Arginine is the signature residue of this site on the plasmid stabilization protein from Methylococcaceae. A cluster of arginines reaches out from the target's strands and a nearby loop, beside a leucine, a valine and a tyrosine. Against this surface lay a helical minibinder of 66 residues.

The target sequence, which may be one domain of the protein: MRQIDFTKSAEKSLRKLAESDQRIAKQIKIKLLALLQEPQPQESLNMVGNPEYLRVRVGKYRIIYRFDDAMLYIVLIAKREIVYEEFARLMAR

The starting binder: MTKELIKLYKAQKKLIKKLLKIIYKLIKASKDKKEKKALFDAYGDAMDAYHDVSKALREAEKAEAQ

Structure prediction before any mutation:
């Protein structure tokens, strides 16, 4: 089974959600556990322009991540309204 | 649910992927902040549509296997 690692931003987002909306935080954690077992579920989609990154949906939130044989890397957890522009800023550095 | 419905959903996923590539090109070419925001919203809509079709496809395949 892969190990999981978070960017500082993703970790902070999940921690804040656990404090403010325990229900969505639980749903996100369940999705992350599922990704550890199968990192390319049928509903996942590669990010155009950065195809090593994938996206899945949990309610109003999107999880952007990548993986290899050893690791699942959680890059962003954010609301649908901001996640794609935030990801574009990260990739533009 | 029929084999034809499964074929339709697979075709829809392919078309949505093409749409995503077009929107991405428009985002890269855009020089207007307000236009870029609208294009990111459209990109998000297409990603959500892909998710919905993928869910419908999974359900159709499950029903066919029963």
């Amino acid at each position: 089974m892969r190990q999981i690692d978070f960017t500082k931003s993703a970790e902070k987002s999940l921690r804040k959600l656990a404090e403010s909306d325990q229900r969505i935080a639980k749903q996100i954690k369940i999705k992350l556990l599922a990704l550890l077992q199968e990192p390319q579920p049928q509903e996942s989609l590669n990010m155009v322009g950065n195809p090593e990154y994938l996206r899945v949906r949990v309610g109003k939130y999107r999880i952007i991540y990548r993986f290899d044989d050893a690791m699942l890397y959680i890059v962003l957890i954010a609301k649908r309204e901001i996640v794609y522009e935030e990801f574009a800023r990260l990739m533009a550095r | 649910m029929t084999k034809e419905l499964i074929k339709l959903y697979k075709a829809q996923k392919k078309l949505i992927k093409k749409l995503l590539k077009i929107i991405y090109k428009l985002i890269k070419a855009s020089k207007d902040k307000k236009e870029k925001k609208a294009l990111f919203d459209a990109y998000g809509d297409a990603m959500d549509a892909y998710h919905d079709v993928s869910k419908a496809l999974r359900e159709a395949e499950k029903a066919e296997a029963q």

A script chose the swaps, making each candidate from the best design so far, and only swaps that improved on that design were carried forward. All structures and changes in binding described here were computed, not measured.

## Candidate 1: Tyr24→His

Tyr24, in the binder's first helix, rested against the target's loop residues Val48 and Gly49. With histidine there, the candidate was about as good a predicted binder as the start. His24 stayed against Val48 and formed a hydrogen bond to its backbone, but gave up Gly49, so gain and loss may have cancelled.

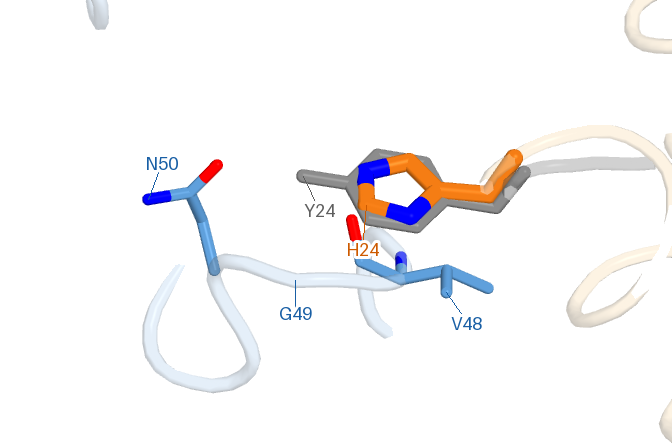
Tyr24→His near target Val48, Gly49 and Asn50, with the old side chain in gray, the new one in orange and the target's residues in blue. Each close-up shows one of several predicted models, with close polar atoms joined by dashes; the text follows the consensus of the predictions, so the two can differ.

## Candidate 2: Lys17→Leu and Lys21→Leu

Both lysines sat in the first helix, where Lys17 had no lasting contact with the target and Lys21 only grazed its Val48. Predicted binding hardly moved. The modelled complex was too uncertain to show whether either leucine found a hydrophobic partner.

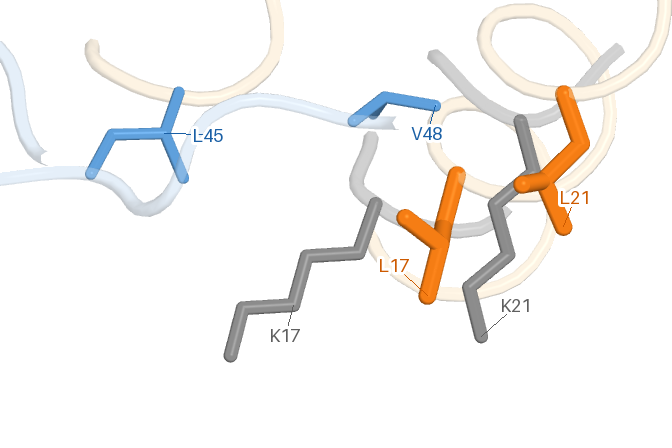
Lys17→Leu and Lys21→Leu, with target Leu45 and Val48.

## Candidate 3: Met47→Ile

The binder's Met47, in the second helix, nestled against target Leu45, Arg55 and Tyr84, and its backbone took a hydrogen bond from Arg55. Isoleucine made a poorer predicted binder. Its contacts could not be placed reliably, but a shorter, branched side chain may be unable to span a surface that flexible methionine can follow.

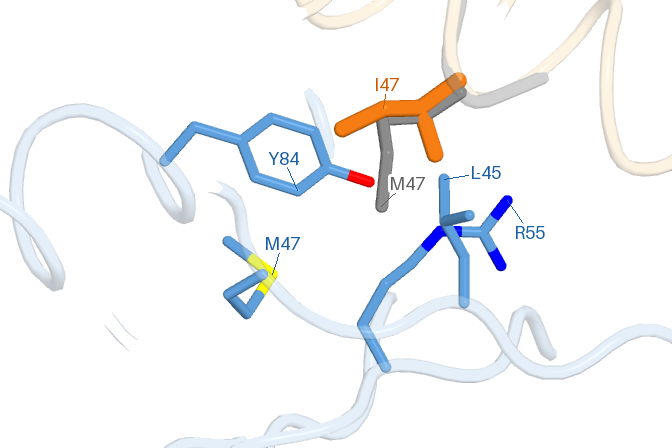
The binder's Met47→Ile among target Leu45, Met47, Arg55 and Tyr84.

## Candidate 4: Gly44→Trp

Gly44, in the second helix, lay just within reach of target Arg80 and Tyr84. Trading the smallest residue for the largest gave a poorer predicted binder. No dependable structure emerged, though a rigid double ring was plausibly too bulky for this gap.

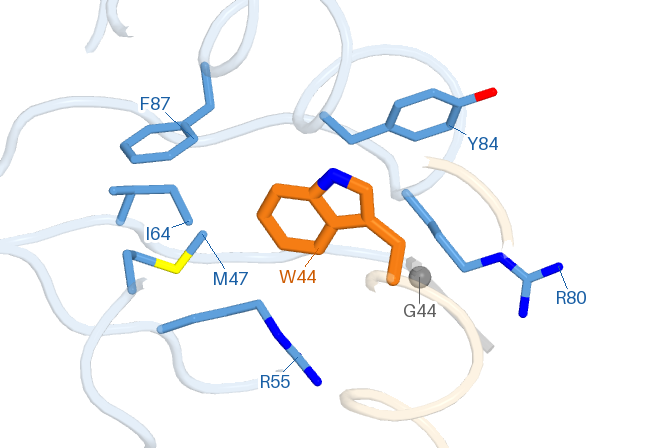
Gly44→Trp, with target residues including Arg55, Arg80 and Tyr84.

## Candidate 5: Lys17→Arg and Tyr43→Leu

While Lys17 had no steady partner, Tyr43 in the second helix leaned on target Val48 and Tyr84 and hydrogen-bonded to the Val48 backbone. This candidate was a poorer predicted binder, and its position on the target was uncertain. Losing the aromatic ring is the likelier cause, but the two swaps were not tested apart.

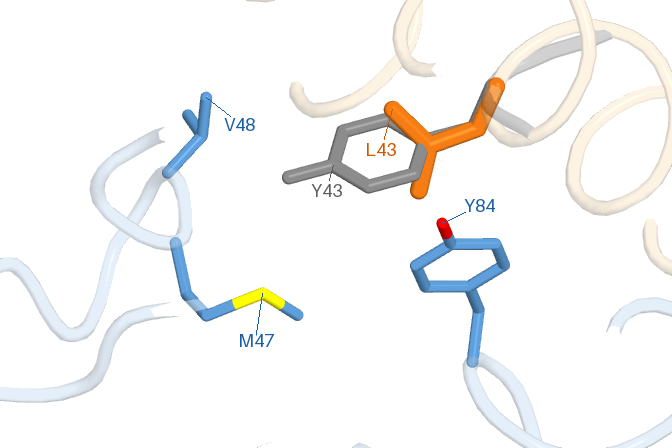
Tyr43→Leu beside target Met47, Val48 and Tyr84.

## Candidate 6: Lys21→Met and Met47→Leu

Lys21 skimmed target Val48, and the binder's Met47 stretched across target Leu45, Arg55 and Tyr84. The result was a poorer predicted binder than the starting design. There were no trustworthy new contacts to inspect, and neither swap can be blamed alone. Still, the outcome fits the idea that a branched side chain substitutes badly for methionine at position 47.

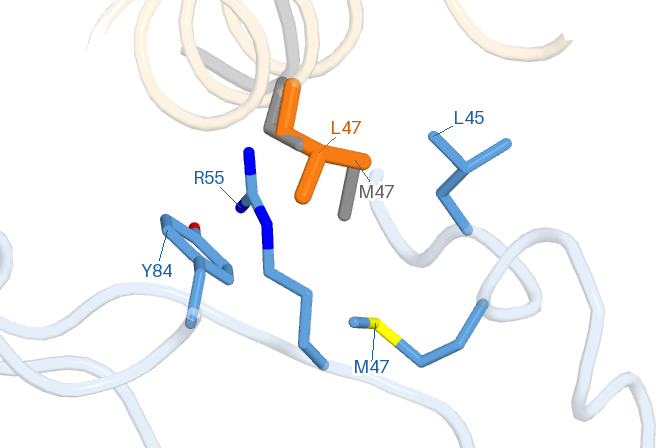
The binder's Met47→Leu, with target Leu45, Met47, Arg55 and Tyr84.

## Candidate 7: Tyr43→Phe and Asp45→Trp

Tyr43 touched target Val48 and Tyr84, with a hydrogen bond to the Val48 backbone, and nearby Asp45 formed a salt bridge with target Arg80. The pair of swaps yielded a comparable predicted binder.

Phe43 kept both ring contacts without the hydrogen bond, Trp45 only brushed Arg80, and the backbone bond from binder Met47 to target Arg55 disappeared. Set beside the leucine candidate, this suggests that the ring at position 43 mattered more than its hydroxyl.

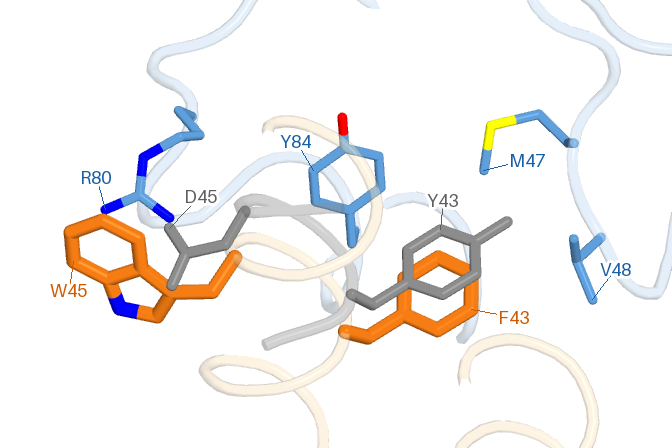
Tyr43→Phe and Asp45→Trp, with target Met47, Val48, Arg80 and Tyr84.

## Candidate 8: Lys17→Val and Asp48→Gln

Lys17 held nothing on the target, whereas Asp48 in the second helix made salt bridges with target Arg55, Arg57, Arg62 and Arg80. Swapping both produced a poorer predicted binder, whose interface could not be modelled with confidence. Glutamine can form hydrogen bonds but carries no charge to offset the clustered arginines. That probably explains the decline, although a role for Val17 cannot be excluded.

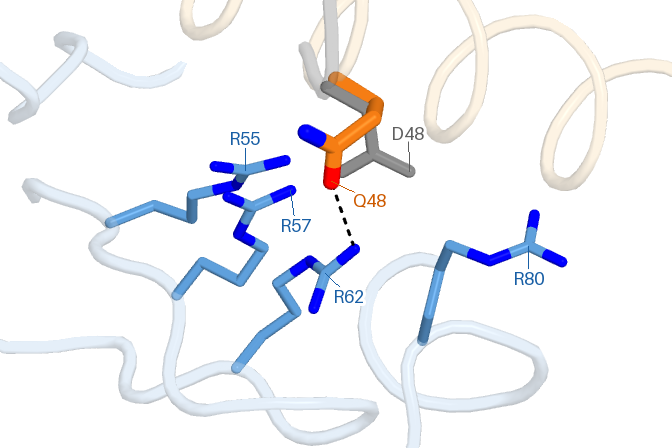
Asp48→Gln amid target Arg55, Arg57, Arg62 and Arg80.

## Candidate 9: Gly44→Glu and Ser54→Ile

Both second-helix residues made only glancing contact, Gly44 with target Arg80 and Tyr84, and Ser54 with target Gln42. As a predicted binder, the candidate was neither better nor poorer.

Its interface nevertheless shifted. Glu44 formed a salt bridge with target Arg55 and lay against Arg80, while Ile54 met target Leu45. Among other changes, binder Lys37 paired with target Glu85, and binder Met47 lost its contact with target Tyr84 and its backbone bond to Arg55. The added contacts may simply have offset the lost ones.

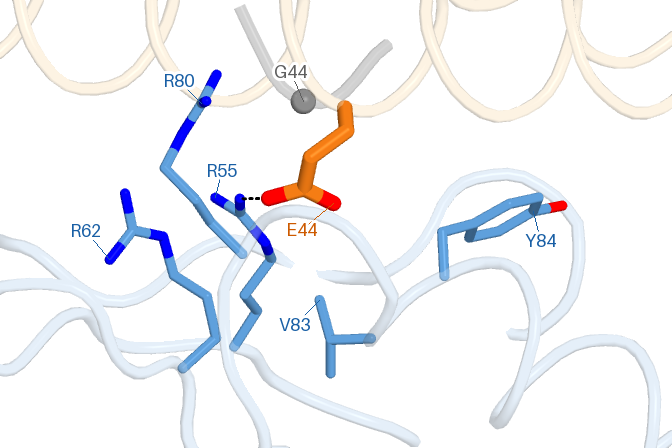
Gly44→Glu near target Arg55, Arg62, Arg80, Val83 and Tyr84.

## Candidate 10: Asp41→Thr

Asp41, in the second helix, was in faint contact with target Arg80 and Glu81. Threonine left predicted binding essentially unchanged. It had no consistent partner on the target, which suggests that this position contributed little.

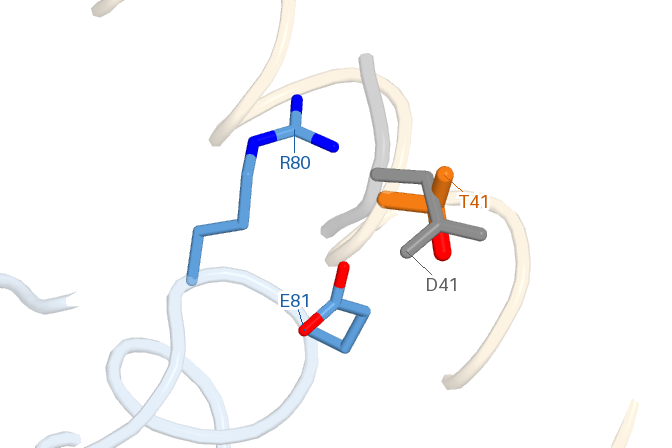
Asp41→Thr, with target Arg80 and Glu81.

## Candidate 11: Phe40→Lys

From the binder's second helix, Phe40 pressed against a target helix at Tyr84, Glu85 and Ala88. The lysine version came out a poorer predicted binder, with no reliable placement. Lysine might seem a natural partner for Glu85, but its thin, charged side chain probably could not replace the broad nonpolar face of the ring.

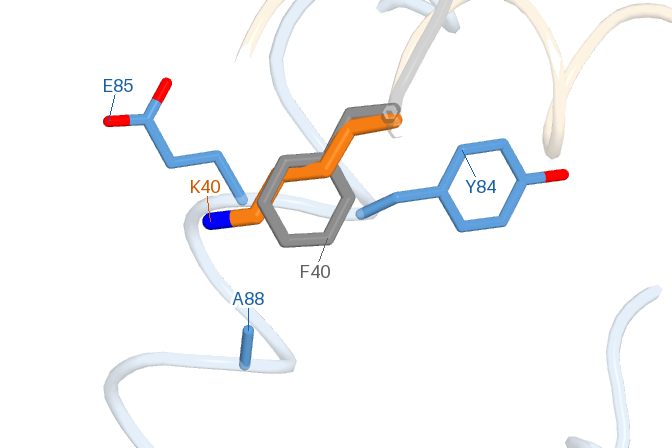
Phe40→Lys beside target Tyr84, Glu85 and Ala88.

## Candidate 12: Arg58→Gly

The binder's Arg58, late in the second helix, lay along target Gln42 and formed a salt bridge with Glu43. Removing its side chain gave a similar predicted binder. Gly58 scarcely reached Gln42, but binder Glu61 picked up a hydrogen bond to that residue. Either the new bond compensated, or the salt bridge had been worth little.

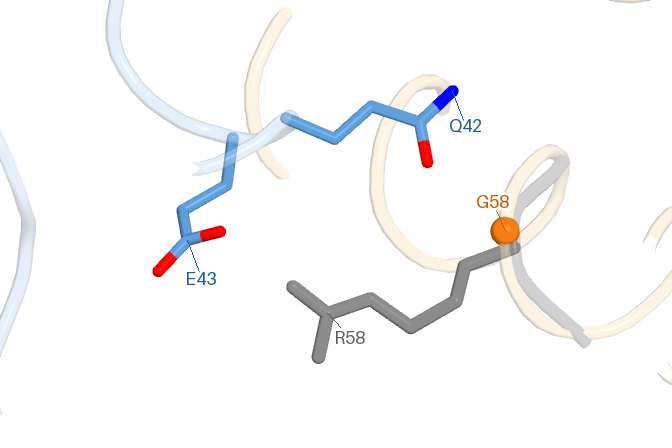
Arg58→Gly, with target Gln42 and Glu43.

## Candidate 13: His51→Glu

His51, one helical turn beyond Asp48, sat against target Glu43 and Arg57 and hydrogen-bonded to the latter. Glutamate made a far better predicted binder, which became the best design so far.

Glu51 kept both neighbours and formed salt bridges with target Arg55 and Arg57. Elsewhere, binder Arg58 gained a hydrogen bond to target Gln42, and binder Met47 lost its backbone bond to Arg55. The likely reason for the gain is charge: a mostly neutral histidine gave way to a carboxylate that could join Asp48 in balancing the arginine cluster.

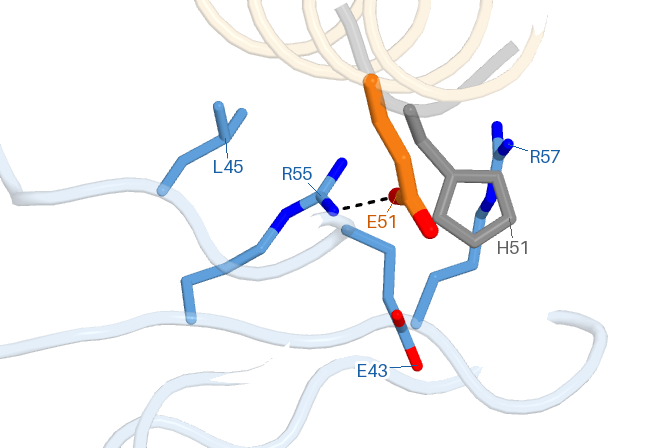
His51→Glu among target Glu43, Leu45, Arg55 and Arg57.

## Candidate 14: Lys21→Val and Tyr24→His

In the design carrying Glu51, Lys21 lightly touched target Val48, and Tyr24 covered Val48 and Gly49. Together the swaps gave a better predicted binder, and both were kept.

Val21 remained at the fringe of Val48, while His24 lay against it and bonded to its backbone. Tyr24→His alone had made no clear difference in the starting design, so the gain may have come from Val21, from the pairing, or from the presence of Glu51. The contacts do not settle which.

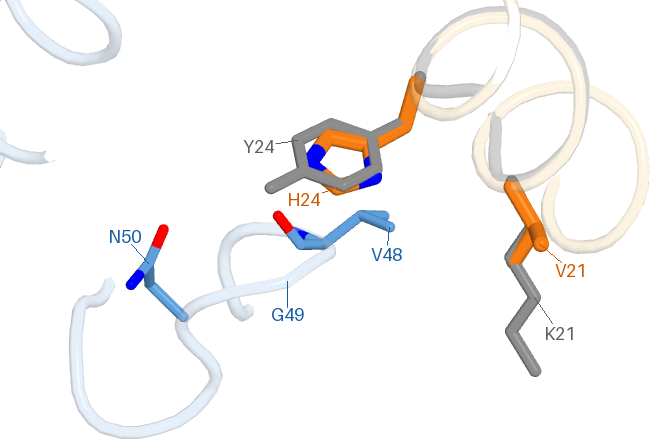
Lys21→Val and Tyr24→His, with target Val48, Gly49 and Asn50.

## Candidate 15: Tyr50→Glu

Tyr50, in the second helix, rested on target Leu45. With glutamate in its place the candidate was a better predicted binder, and it took over as the best design so far. Glu50 still touched Leu45 and formed no salt bridge, so the contacts leave the gain unexplained. Extra negative charge may have helped at a distance from the target's arginines.

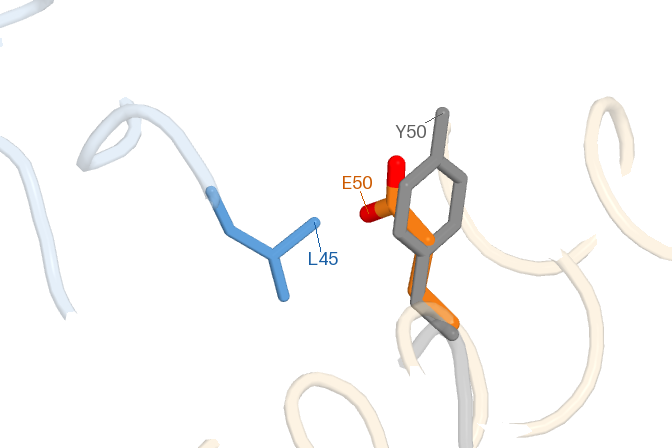
Tyr50→Glu next to target Leu45.

## Candidate 16: Phe40→Trp and Met47→Val

Phe40 lay over target Tyr84, Glu85 and Ala88, and binder Met47 over target Leu45, Arg55 and Tyr84. This candidate was a far poorer predicted binder, and neither swap was kept.

Trp40 held the same partners, but Val47 reached only Tyr84. The binder's Tyr43 lost its hold on target Val48 and His24 no longer rested against it, while binder Lys17 and Leu20 came into contact with it instead. The short valine is a plausible culprit given the other swaps at position 47, though the larger tryptophan may also have shifted the helices.

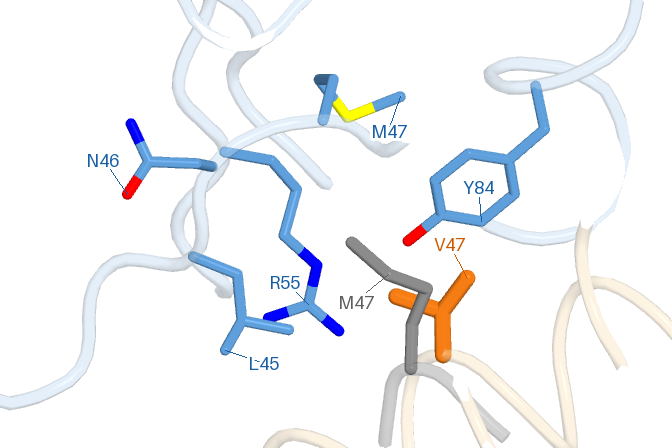
The binder's Met47→Val, with target Leu45, Asn46, Met47, Arg55 and Tyr84.

## What this target wants

The best design overall was candidate 15, carrying Lys21→Val, Tyr24→His, Tyr50→Glu and His51→Glu. It was a far better predicted binder than the start, and its interface was modelled with confidence.

The final sequence: MTKELIKLYKAQKKLIKKLLVIIHKLIKASKDKKEKKALFDAYGDAMDAEEDVSKALREAEKAEAQ

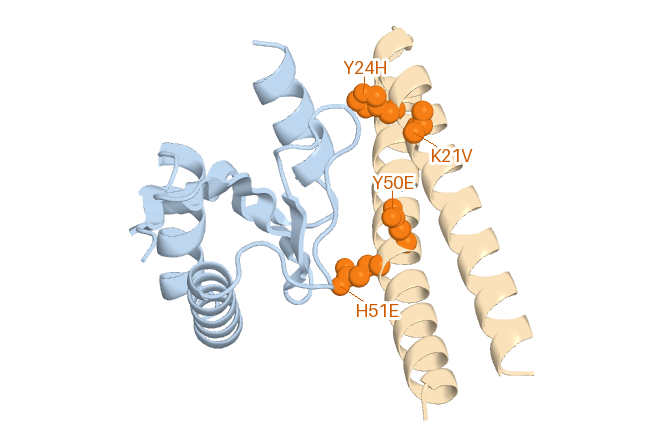
The whole final complex, with the target in pale blue, the binder in pale orange and the side chains that differ from the start as orange spheres.

Above all, the predictions favored acidic side chains facing the target's arginines. The binder's Asp48 engaged Arg55, Arg57, Arg62 and Arg80, with Asp45 and Asp52 alongside, and glutamate at position 51 brought the largest gain. Glutamate at 50 also helped, but placement seemed to matter, since the candidate with glutamate at 44 did not improve.

Beside those charges, the predictions favored a close nonpolar fit over target Leu45, Val48 and Tyr84: phenylalanine at binder position 40, an aromatic ring at 43 and methionine at 47. Valine at 21 and histidine at 24 helped as a pair, while positions 41, 45 and 58 tolerated the swaps tried.

The changes to avoid, as predicted, were lysine at 40, tryptophan at 44 and isoleucine at 47. Paired swaps pointed, less certainly, against other branched residues at 47, losing the ring at 43 and removing the charge at 48.